# A minibinder for a universal stress protein from Nocardia tengchongensis

The starting design is a 64-residue minibinder that lays a strand along the target's carboxy-terminal strand and rests its first helix on a neighbouring hydrophobic surface.

Target: MLTIATQTPPHHRLYGTDLRGLHPDIDHAARAAATARSPIVVGTSGSPASLAAIDRAATLAALSGARLAIGCAYSPNRPADPAVDVLKSEAHLLFGCADADEILDAAHRQASRCGASEITCHPLEGSPTAALLRLAADTRAQLLVLGNTGDDTGNWLLRRIRRVLATTATDAIRQAPIDVLIVNKH

Starting design: DKEEIRFYFNGDSPESFLFLYLLLILEKKEIIENDDDDEDSIKSFEEMRELFIERYFEFVKRNR

Co-folded model of the target and the binder:
């Protein structure tokens, strides 16, 4: 059973400078569960917002002990309609797997610098949001991390993700719901 | 230039609560290190903290 730190510590530990964790027994159990089960999935396009998403995902992986799966979408043909991309400001139109491999190599080094230790890199064919959601479903990820660049695209991005999840929220995705973390950067 | 984080939390597993807890710790650390005591940052943090407490009690009750 998970016990929250705000109820266990008698005073200001959650709001102070103590960053050790909620409770030693709960932290160990949660880390073991995260490591033994499901990865954190993060998408990257090489943009500043996707680099910030990598930092956040890798930091969470390091602190939780979870595996990190880094995805980078590419198109083998001319770009599809960019108006449907959830990561519009993140969408670099990549032609071929080689460009995605370069971006993934840089993301791997960045994630390693943040302390993530078990990292896999995945070039993904297709539009960024759909490809990343497929990776998250295939790996049974419990957290999907996405970068977003734009002024007020947080609500648009949320509606896009909810539409995709609702469309794919038939049998398989409803059985394994996923938390989503969106990192917005101007 | 500013970074905004939005977490869409389900609370259906121990990992969900671990991730939310880690995000709260990191957010508190950023507020303290930047001396950023603006009213909106503090309110957003308190709202997330209240969500964590509420959903954690619901989770424990369901999984007793």
């Amino acid at each position: 059973m998970l016990t929250i730190a705000t109820q266990t510590p008698p005073h200001h530990r959650l709001y102070g400078t103590d960053l050790r964790g909620l409770h030693p027994d709960i932290d160990h159990a949660a880390r073991a569960a995260a490591t033994a089960r499901s990865p954190i999935v993060v998408g990257t396009s090489g943009s500043p917002a996707s680099l910030a998403a990598i930092d956040r995902a890798a930091t969470l992986a390091a602190l939780s002990g979870a595996r990190l799966a880094i995805g980078c979408a590419y198109s083998p043909n001319r770009p599809a309609d960019p108006a449907v991309d959830v990561l519009k400001s993140e969408a670099h139109l990549l032609f071929g797997c080689a460009d995605a491999d370069e971006i993934l190599d840089a993301a791997h080094r960045q994630a390693s610098r943040c302390g993530a230790s078990e990292i896999t890199c995945h070039p993904l064919e297709g539009s960024p949001t759909a490809a990343l959601l497929r990776l998250a479903a295939d790996t049974r990820a419990q957290l999907l991390v996405l970068g977003n660049t734009g002024d007020d695209t947080g609500n648009w991005l949320l509606r896009r993700i909810r539409r995709v999840l609702a469309t794919t929220a038939t049998d398989a995705i409803r059985q394994a719901p996923i938390d989503v973390l969106i990192v917005n950067k101007h | 230039d500013k970074e905004e984080i939005r977490f869409y939390f389900n609370g259906d597993s121990p990992e969900s609560f671990l991730f939310l807890y880690l995000l709260l710790i990191l957010e508190k650390k950023e507020i303290i290190e930047n001396d950023d005591d603006d009213e909106d940052s503090i309110k957003s943090f308190e709202e997330m903290r209240e969500l964590f407490i509420e959903r954690y009690f619901e989770f424990v009750k369901r999984n007793r």

Binder E4, R6 and Y8 pair through their backbones with target N184, I182 and V180. Binder F19, L22, L23 and L26 cover a patch that includes target L60, L63, L143 and L181.

All structures and effects here come from computational prediction, not measurement. Each mutant carries two swaps and is compared with the parent, the best design so far. Swapped positions always belong to the binder.

## The strand and the first helix

The first mutant changes E to T at position 4 and F to W at position 9. E4 pairs with the backbone of target N184, while F9 only grazes target D179. Predicted binding is improved, and this mutant becomes the parent. T4 keeps the pairing and adds a hydrogen bond to target H186. W9 lies against target I4 and pairs with the backbone of target A5. Either swap may help, since threonine suits strands and tryptophan offers a broad packing surface.

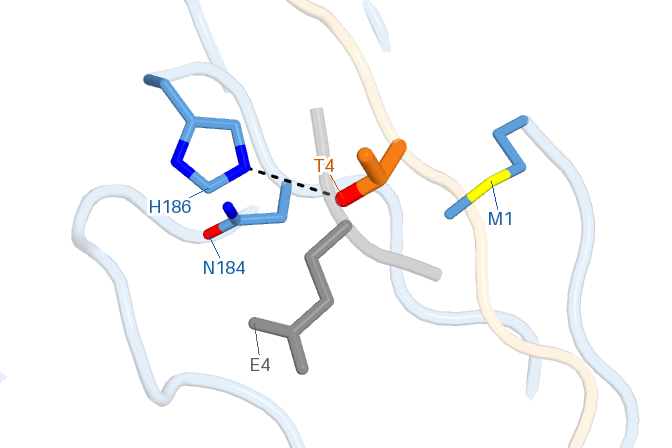
E to T at position 4 near target M1, N184 and H186, with the old side chain gray, the new one orange and target residues blue. In every panel, a dashed line is a polar contact in that particular model; the discussion ignores those that don't recur across predictions.

Next come S to Q at position 13 and E to D at position 15. S13 hydrogen-bonds to target Q142, and E15 rests against target S38 and Q142. The pair is predicted to be strongly deleterious. No reliable binding arrangement emerges, so any explanation is tentative, but contacts with Q142 may depend on side-chain length.

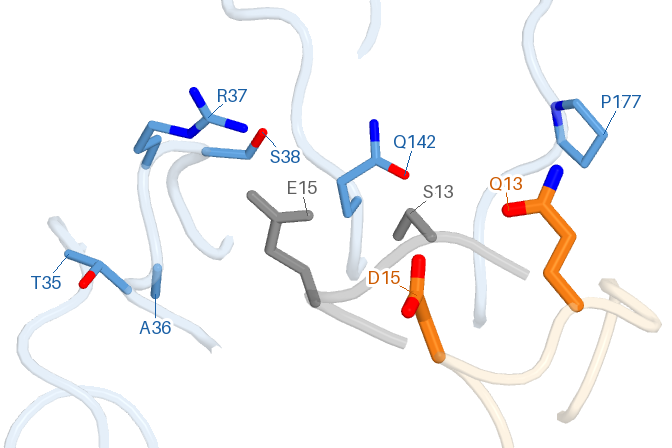
S to Q at position 13 and E to D at position 15, overlaid on the parent's pose near target S38 and Q142.

Another mutant replaces the same glutamate, E to R at position 15, alongside I to Y at position 32, where isoleucine brushes target L19. Predicted binding is greatly reduced. The binder moves, R15 retains Q142 but loses S38, and Y32 finds no lasting partner. Charge reversal may be responsible, though it is not isolated.

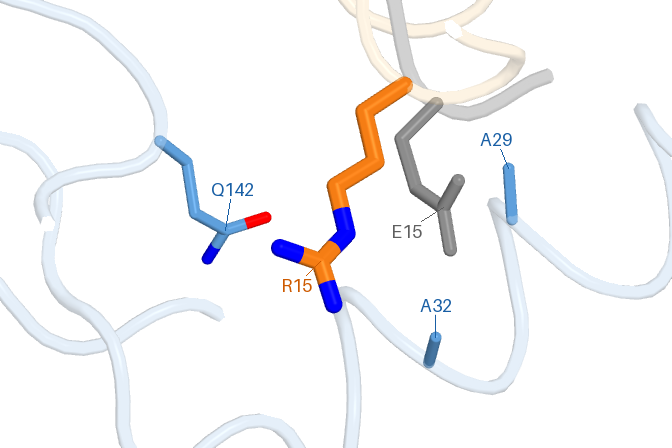
E to R at position 15 near target A29, A32 and Q142, with the old binder overlaid on the new pose.

E to Y at position 3 is combined with F to Y at position 7. E3 forms a salt bridge with target R56 and touches V183. F7 pairs with the backbone of target T3 and A5 and contacts D179 and L181. The result is predicted to be deleterious. In a displaced binder, Y3 meets target K185, while Y7 hydrogen-bonds to D179 but loses its backbone pairing. Removing the salt bridge may contribute.

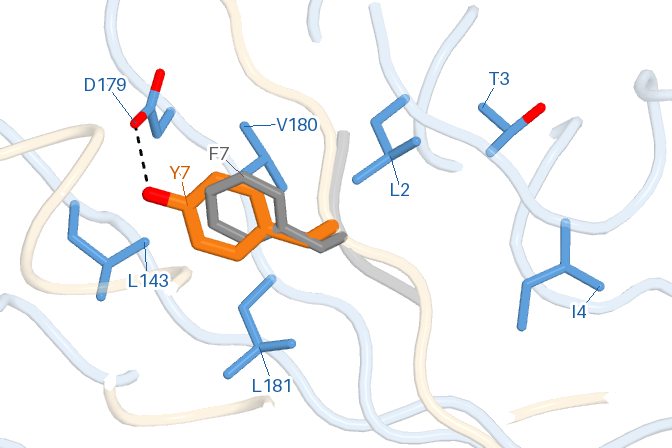
F to Y at position 7 near target T3, L143, D179 and L181.

In the first helix, L to I at position 18 accompanies L to A at position 26. L18 contacts target A34 and S64, and L26 covers target L63. Predicted binding falls sharply. The binder repositions, with I18 against target A29, A30 and A33 and binder A26 scarcely reaching L63. Alanine probably leaves hydrophobic surface uncovered, and branched isoleucine may suit the helix less well.

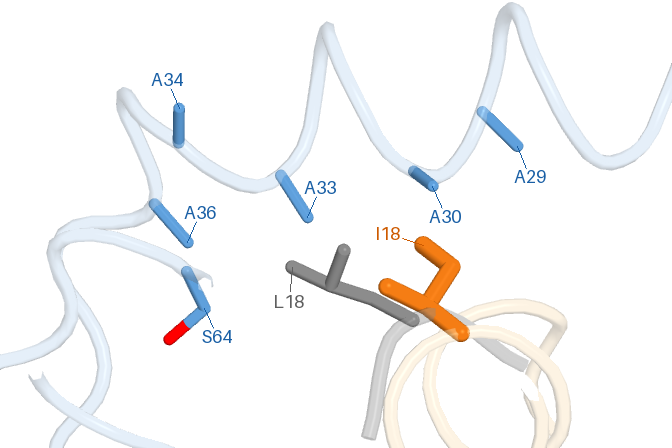
L to I at position 18 near target A30, A33, A34 and S64.

## Along the strand and its loop

The swaps K to Y at position 2 and N to R at position 10 flank the strand. K2 pairs with the backbone of target H186, and N10 hydrogen-bonds to target I178 and D179. The combination is predicted to be beneficial and is carried forward. Y2 keeps the pairing and also leans on H186, while R10 lies along target P177 and I178 and retains a backbone bond to D179. Added packing at either end could explain the gain.

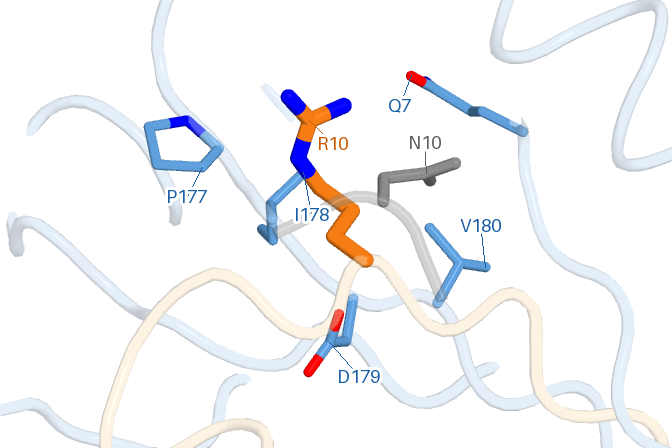
N to R at position 10 near target P177, I178 and D179.

R to E at position 6 comes with I to N at position 31. R6 hydrogen-bonds to target T3, T153 and N155, whereas I31 has no persistent partner. Predicted binding is much reduced. E6 keeps its pairing with target I182 but trades those bonds for one to N184. N31 also makes no lasting contact, which points toward position 6, although an effect on folding remains possible.

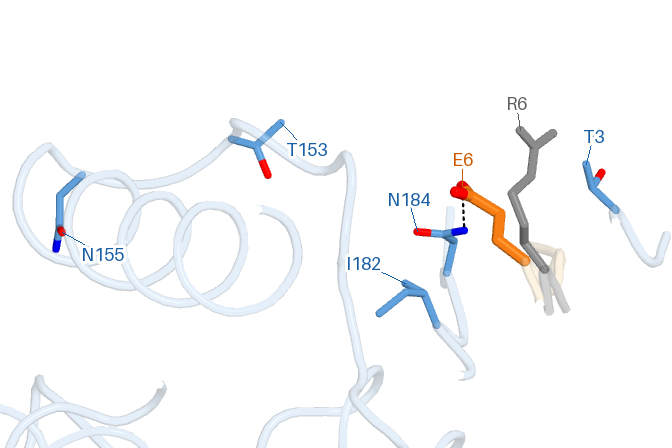
R to E at position 6 near target T3, T153, N155 and N184.

The same arginine is replaced again, R to T at position 6, with E to Y at position 15, where glutamate touches target Q142. This is predicted to be highly deleterious. The binder settles differently, with Y15 against target A33, S38 and Q142. T6 touches target T3 but loses the side-chain hydrogen bonds. Both replacements at position 6 may be too short to span arginine's partners.

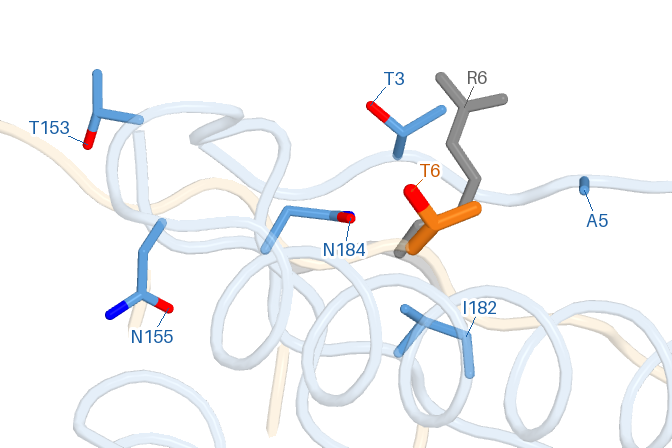
R to T at position 6 near target T3, T153, N155 and I182.

Now F to V at position 7 joins K to L at position 28. F7 nestles among target L143, D179, V180 and L181, and K28 skims target R20 and G21. Predicted binding is reduced. As the binder moves, L28 finds target L14 and T17, but V7 loses the pairing with T3 and A5 and hardly reaches V180 and L181. Valine is probably too small here.

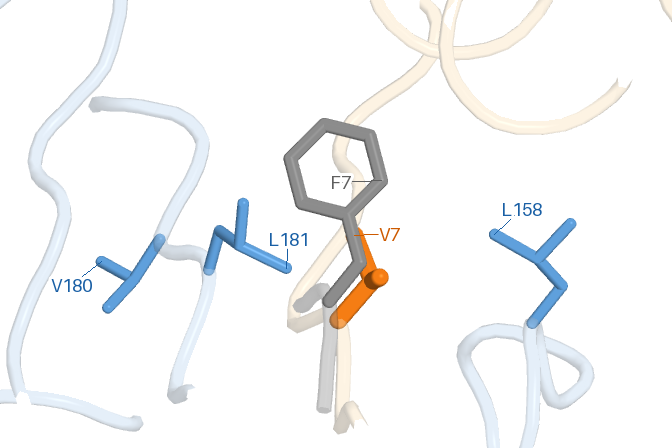
F to V at position 7 near target L158, V180 and L181, with the old binder overlaid on the new pose.

The following mutant has Y to I at position 8 and S to R at position 44. Y8 contacts target A5, L158, V180 and I182 and hydrogen-bonds to N155, while S44 just reaches target L2. The pair is predicted to be neutral, so the parent stays. I8 retains L158 and V180, and R44 meets target M1. A smaller hydrophobic residue may suffice at position 8, or the effects may cancel.

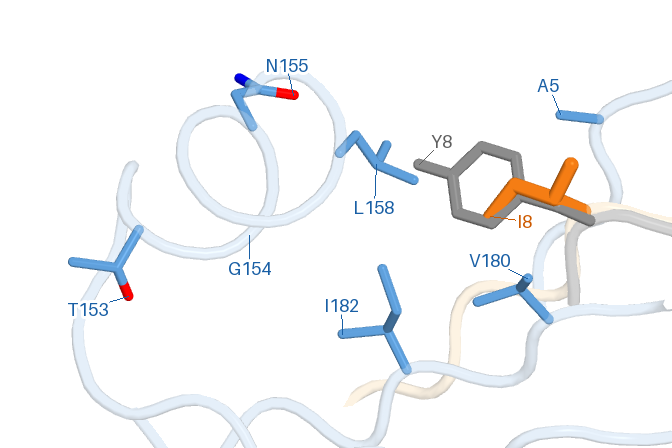
Y to I at position 8 near target N155, L158, V180 and I182.

## The site around target L181 and the second helix

F to Y at position 7 returns, with R to V at position 49. F7 occupies its site beside target L181, and R49 touches target L22. Predicted binding is essentially unchanged. Y7 keeps its backbone pairing and hydrogen-bonds to target D179, and V49 contacts target T17 and L22. Tyrosine thus seems tolerable, suggesting that position 3 contributed to the earlier loss, though the parents differ.

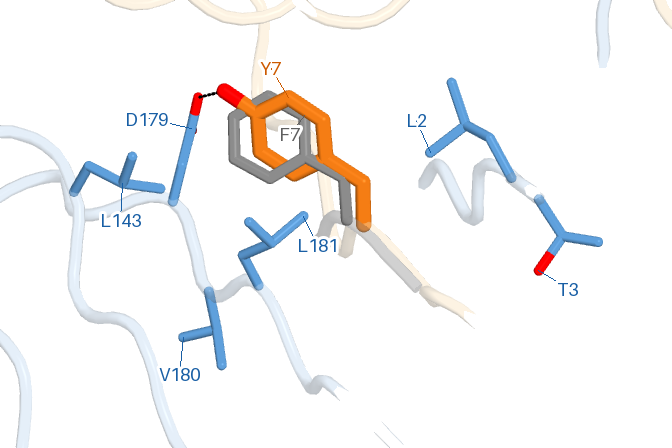
F to Y at position 7 near target L143, D179, V180 and L181.

With F to R at position 7 comes L to Y at position 51, where leucine rests on target P10. The prediction is severely deleterious, and the complex cannot be modelled with confidence. Placing a charge in the largely hydrophobic site of F7 is a plausible cause, but Y51 may also interfere.

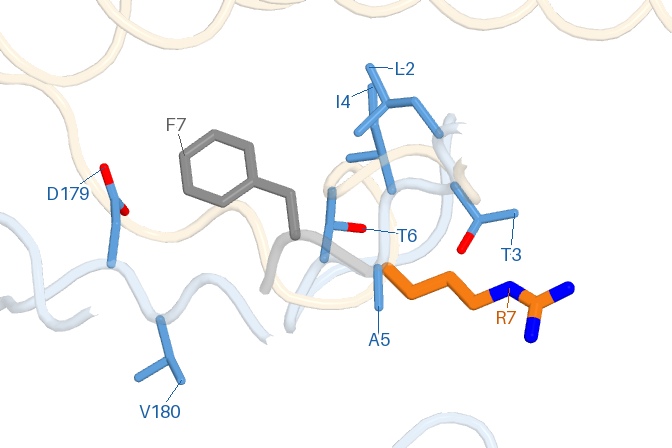
F to R at position 7, overlaid on the parent's pose near target T3, A5, D179 and V180.

F to W at position 7 is paired with M to A at position 48, whose methionine spans target L2, T3 and I4. Predicted binding is reduced. W7 preserves most of phenylalanine's contacts and hydrogen-bonds to D179, but A48 reaches only L2, and binder L22 and L23 lose target L60. Either crowding by tryptophan or the gap left by alanine could be responsible.

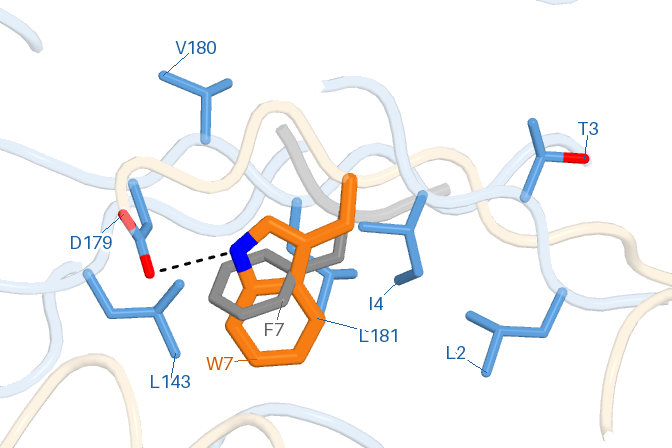
F to W at position 7 near target I4, L143, D179 and L181.

## The target's amino terminus and helical face

One mutant combines I to Y at position 5 with R to D at position 55. I5 pairs with the backbone of target M1 and T3 and touches L2, R56 and L181. R55 hydrogen-bonds to the backbone of target T8 and P9. The pair is predicted to be deleterious. The binder shifts, and Y5 contacts target R56 and V183 but loses its pairing, while D55 has no stable partner. Aspartate cannot donate arginine's hydrogen bonds, which may loosen the target's amino-terminal segment.

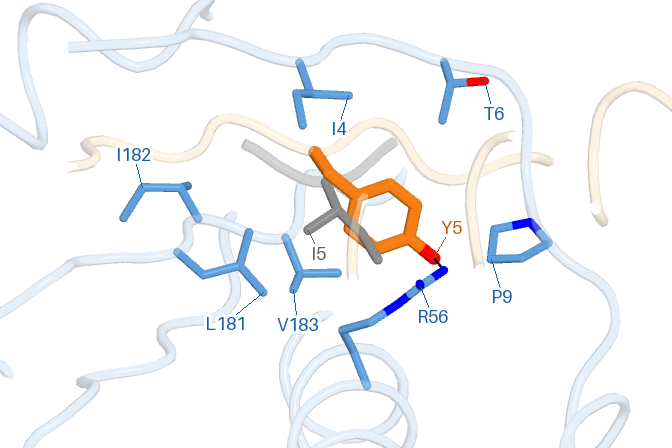
I to Y at position 5 near target R56, L181 and V183.

D to E at position 12 is tested with L to Y at position 18. D12 lightly touches target P177, and L18 contacts target A34 and S64. Predicted binding is about the same. E12 makes no lasting contact, and Y18 spreads over target A30, A33 and S64, a surface that apparently has room for a ring.

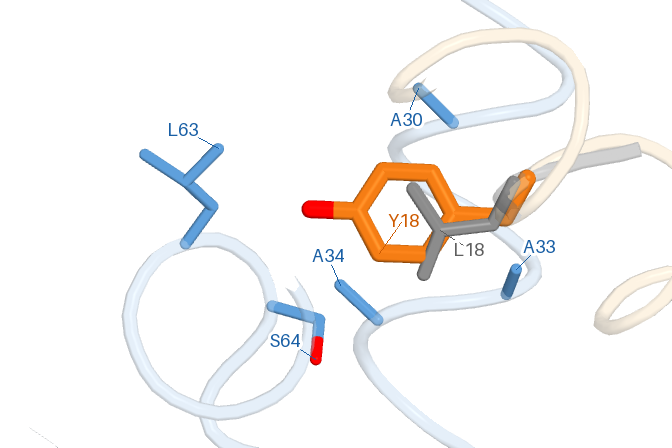
L to Y at position 18 near target A30, A33, A34 and S64.

I to Y at position 5 is then combined with S to R at position 44. I5 lies by target L2, R56 and L181, and S44 grazes L2. Predicted binding is improved, making this the new parent. Y5 now keeps its pairing with target M1 and T3, contacts V183 and hydrogen-bonds to R56. R44 lies against M1 and bonds to the backbone of L2. Together they may secure the target's amino terminus, and the earlier loss with Y5 may have owed more to D55.

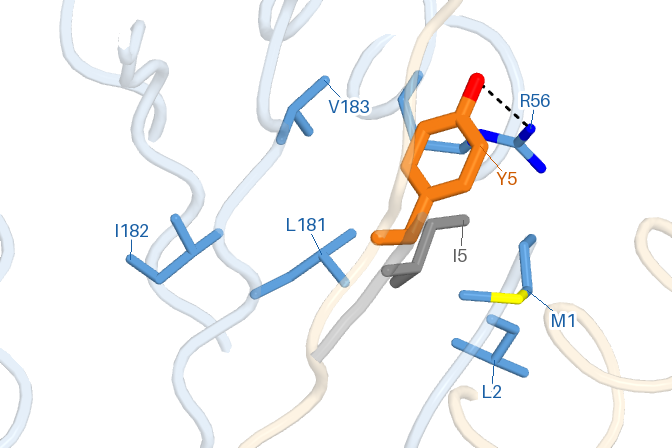
I to Y at position 5 near target M1, L2, R56 and V183.

E to L at position 27 accompanies R to D at position 55. E27 touches target M1 and hydrogen-bonds to the backbone of L2, while R55 bonds to target T6 and T8. The pair is predicted to be strongly deleterious. In a shifted complex, L27 only touches L2 and D55 bonds to target Y15 instead. Both swaps remove polar links to the amino-terminal segment, a likely source of the loss.

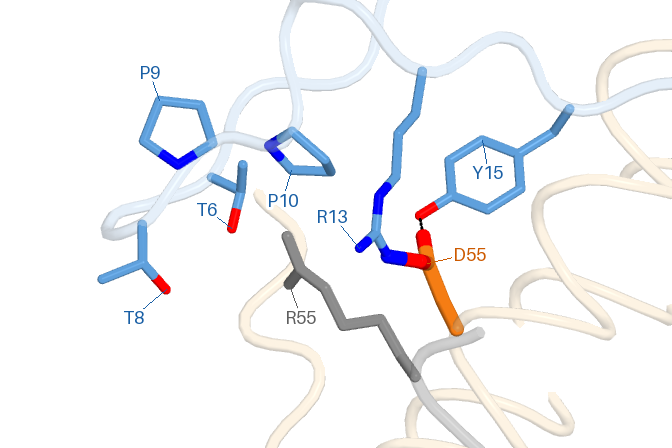
R to D at position 55 near target T6, T8, P9 and Y15.

## The complete interface

The best design carries Y2, T4, Y5, W9, R10 and R44. Its predicted binding is greatly improved over the start, and its interface is modelled with confidence.

Final design: DYETYRFYWRGDSPESFLFLYLLLILEKKEIIENDDDDEDSIKRFEEMRELFIERYFEFVKRNR

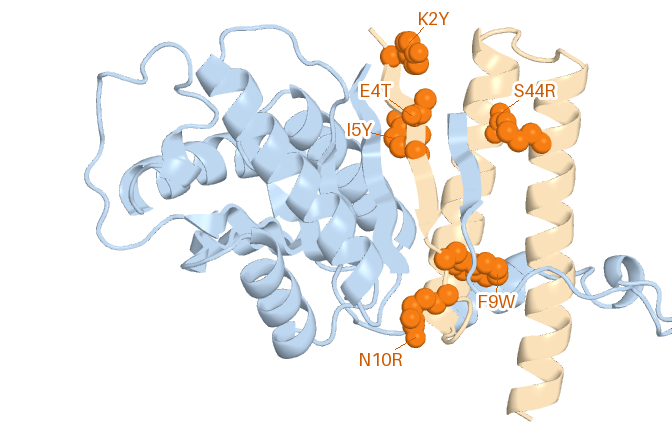
The final complex, with the target pale blue, the binder pale orange and side chains that differ from the start as orange spheres.

The predictions favor a binder strand that pairs on both edges, with target M1 to A5 on one side and V180 to H186 on the other. Along it they favor phenylalanine or tyrosine at position 7, a long hydrogen-bond donor at 6 and a hydrophobic residue at 8. Y2 with R10, T4 with W9, and Y5 with R44 are supported as pairs.

Elsewhere in the binder, they favor hydrophobic F19, L22, L23 and L26 over the target's hydrophobic patch, S13 and E15 near target Q142, and E27, M48 and R55 along the target's amino-terminal segment. Although no swap was tested alone, the predictions argue against small or charged residues at position 7, shorter ones at 6, alanine at 26 or 48, aspartate at 55, and replacing the glutamate at 15.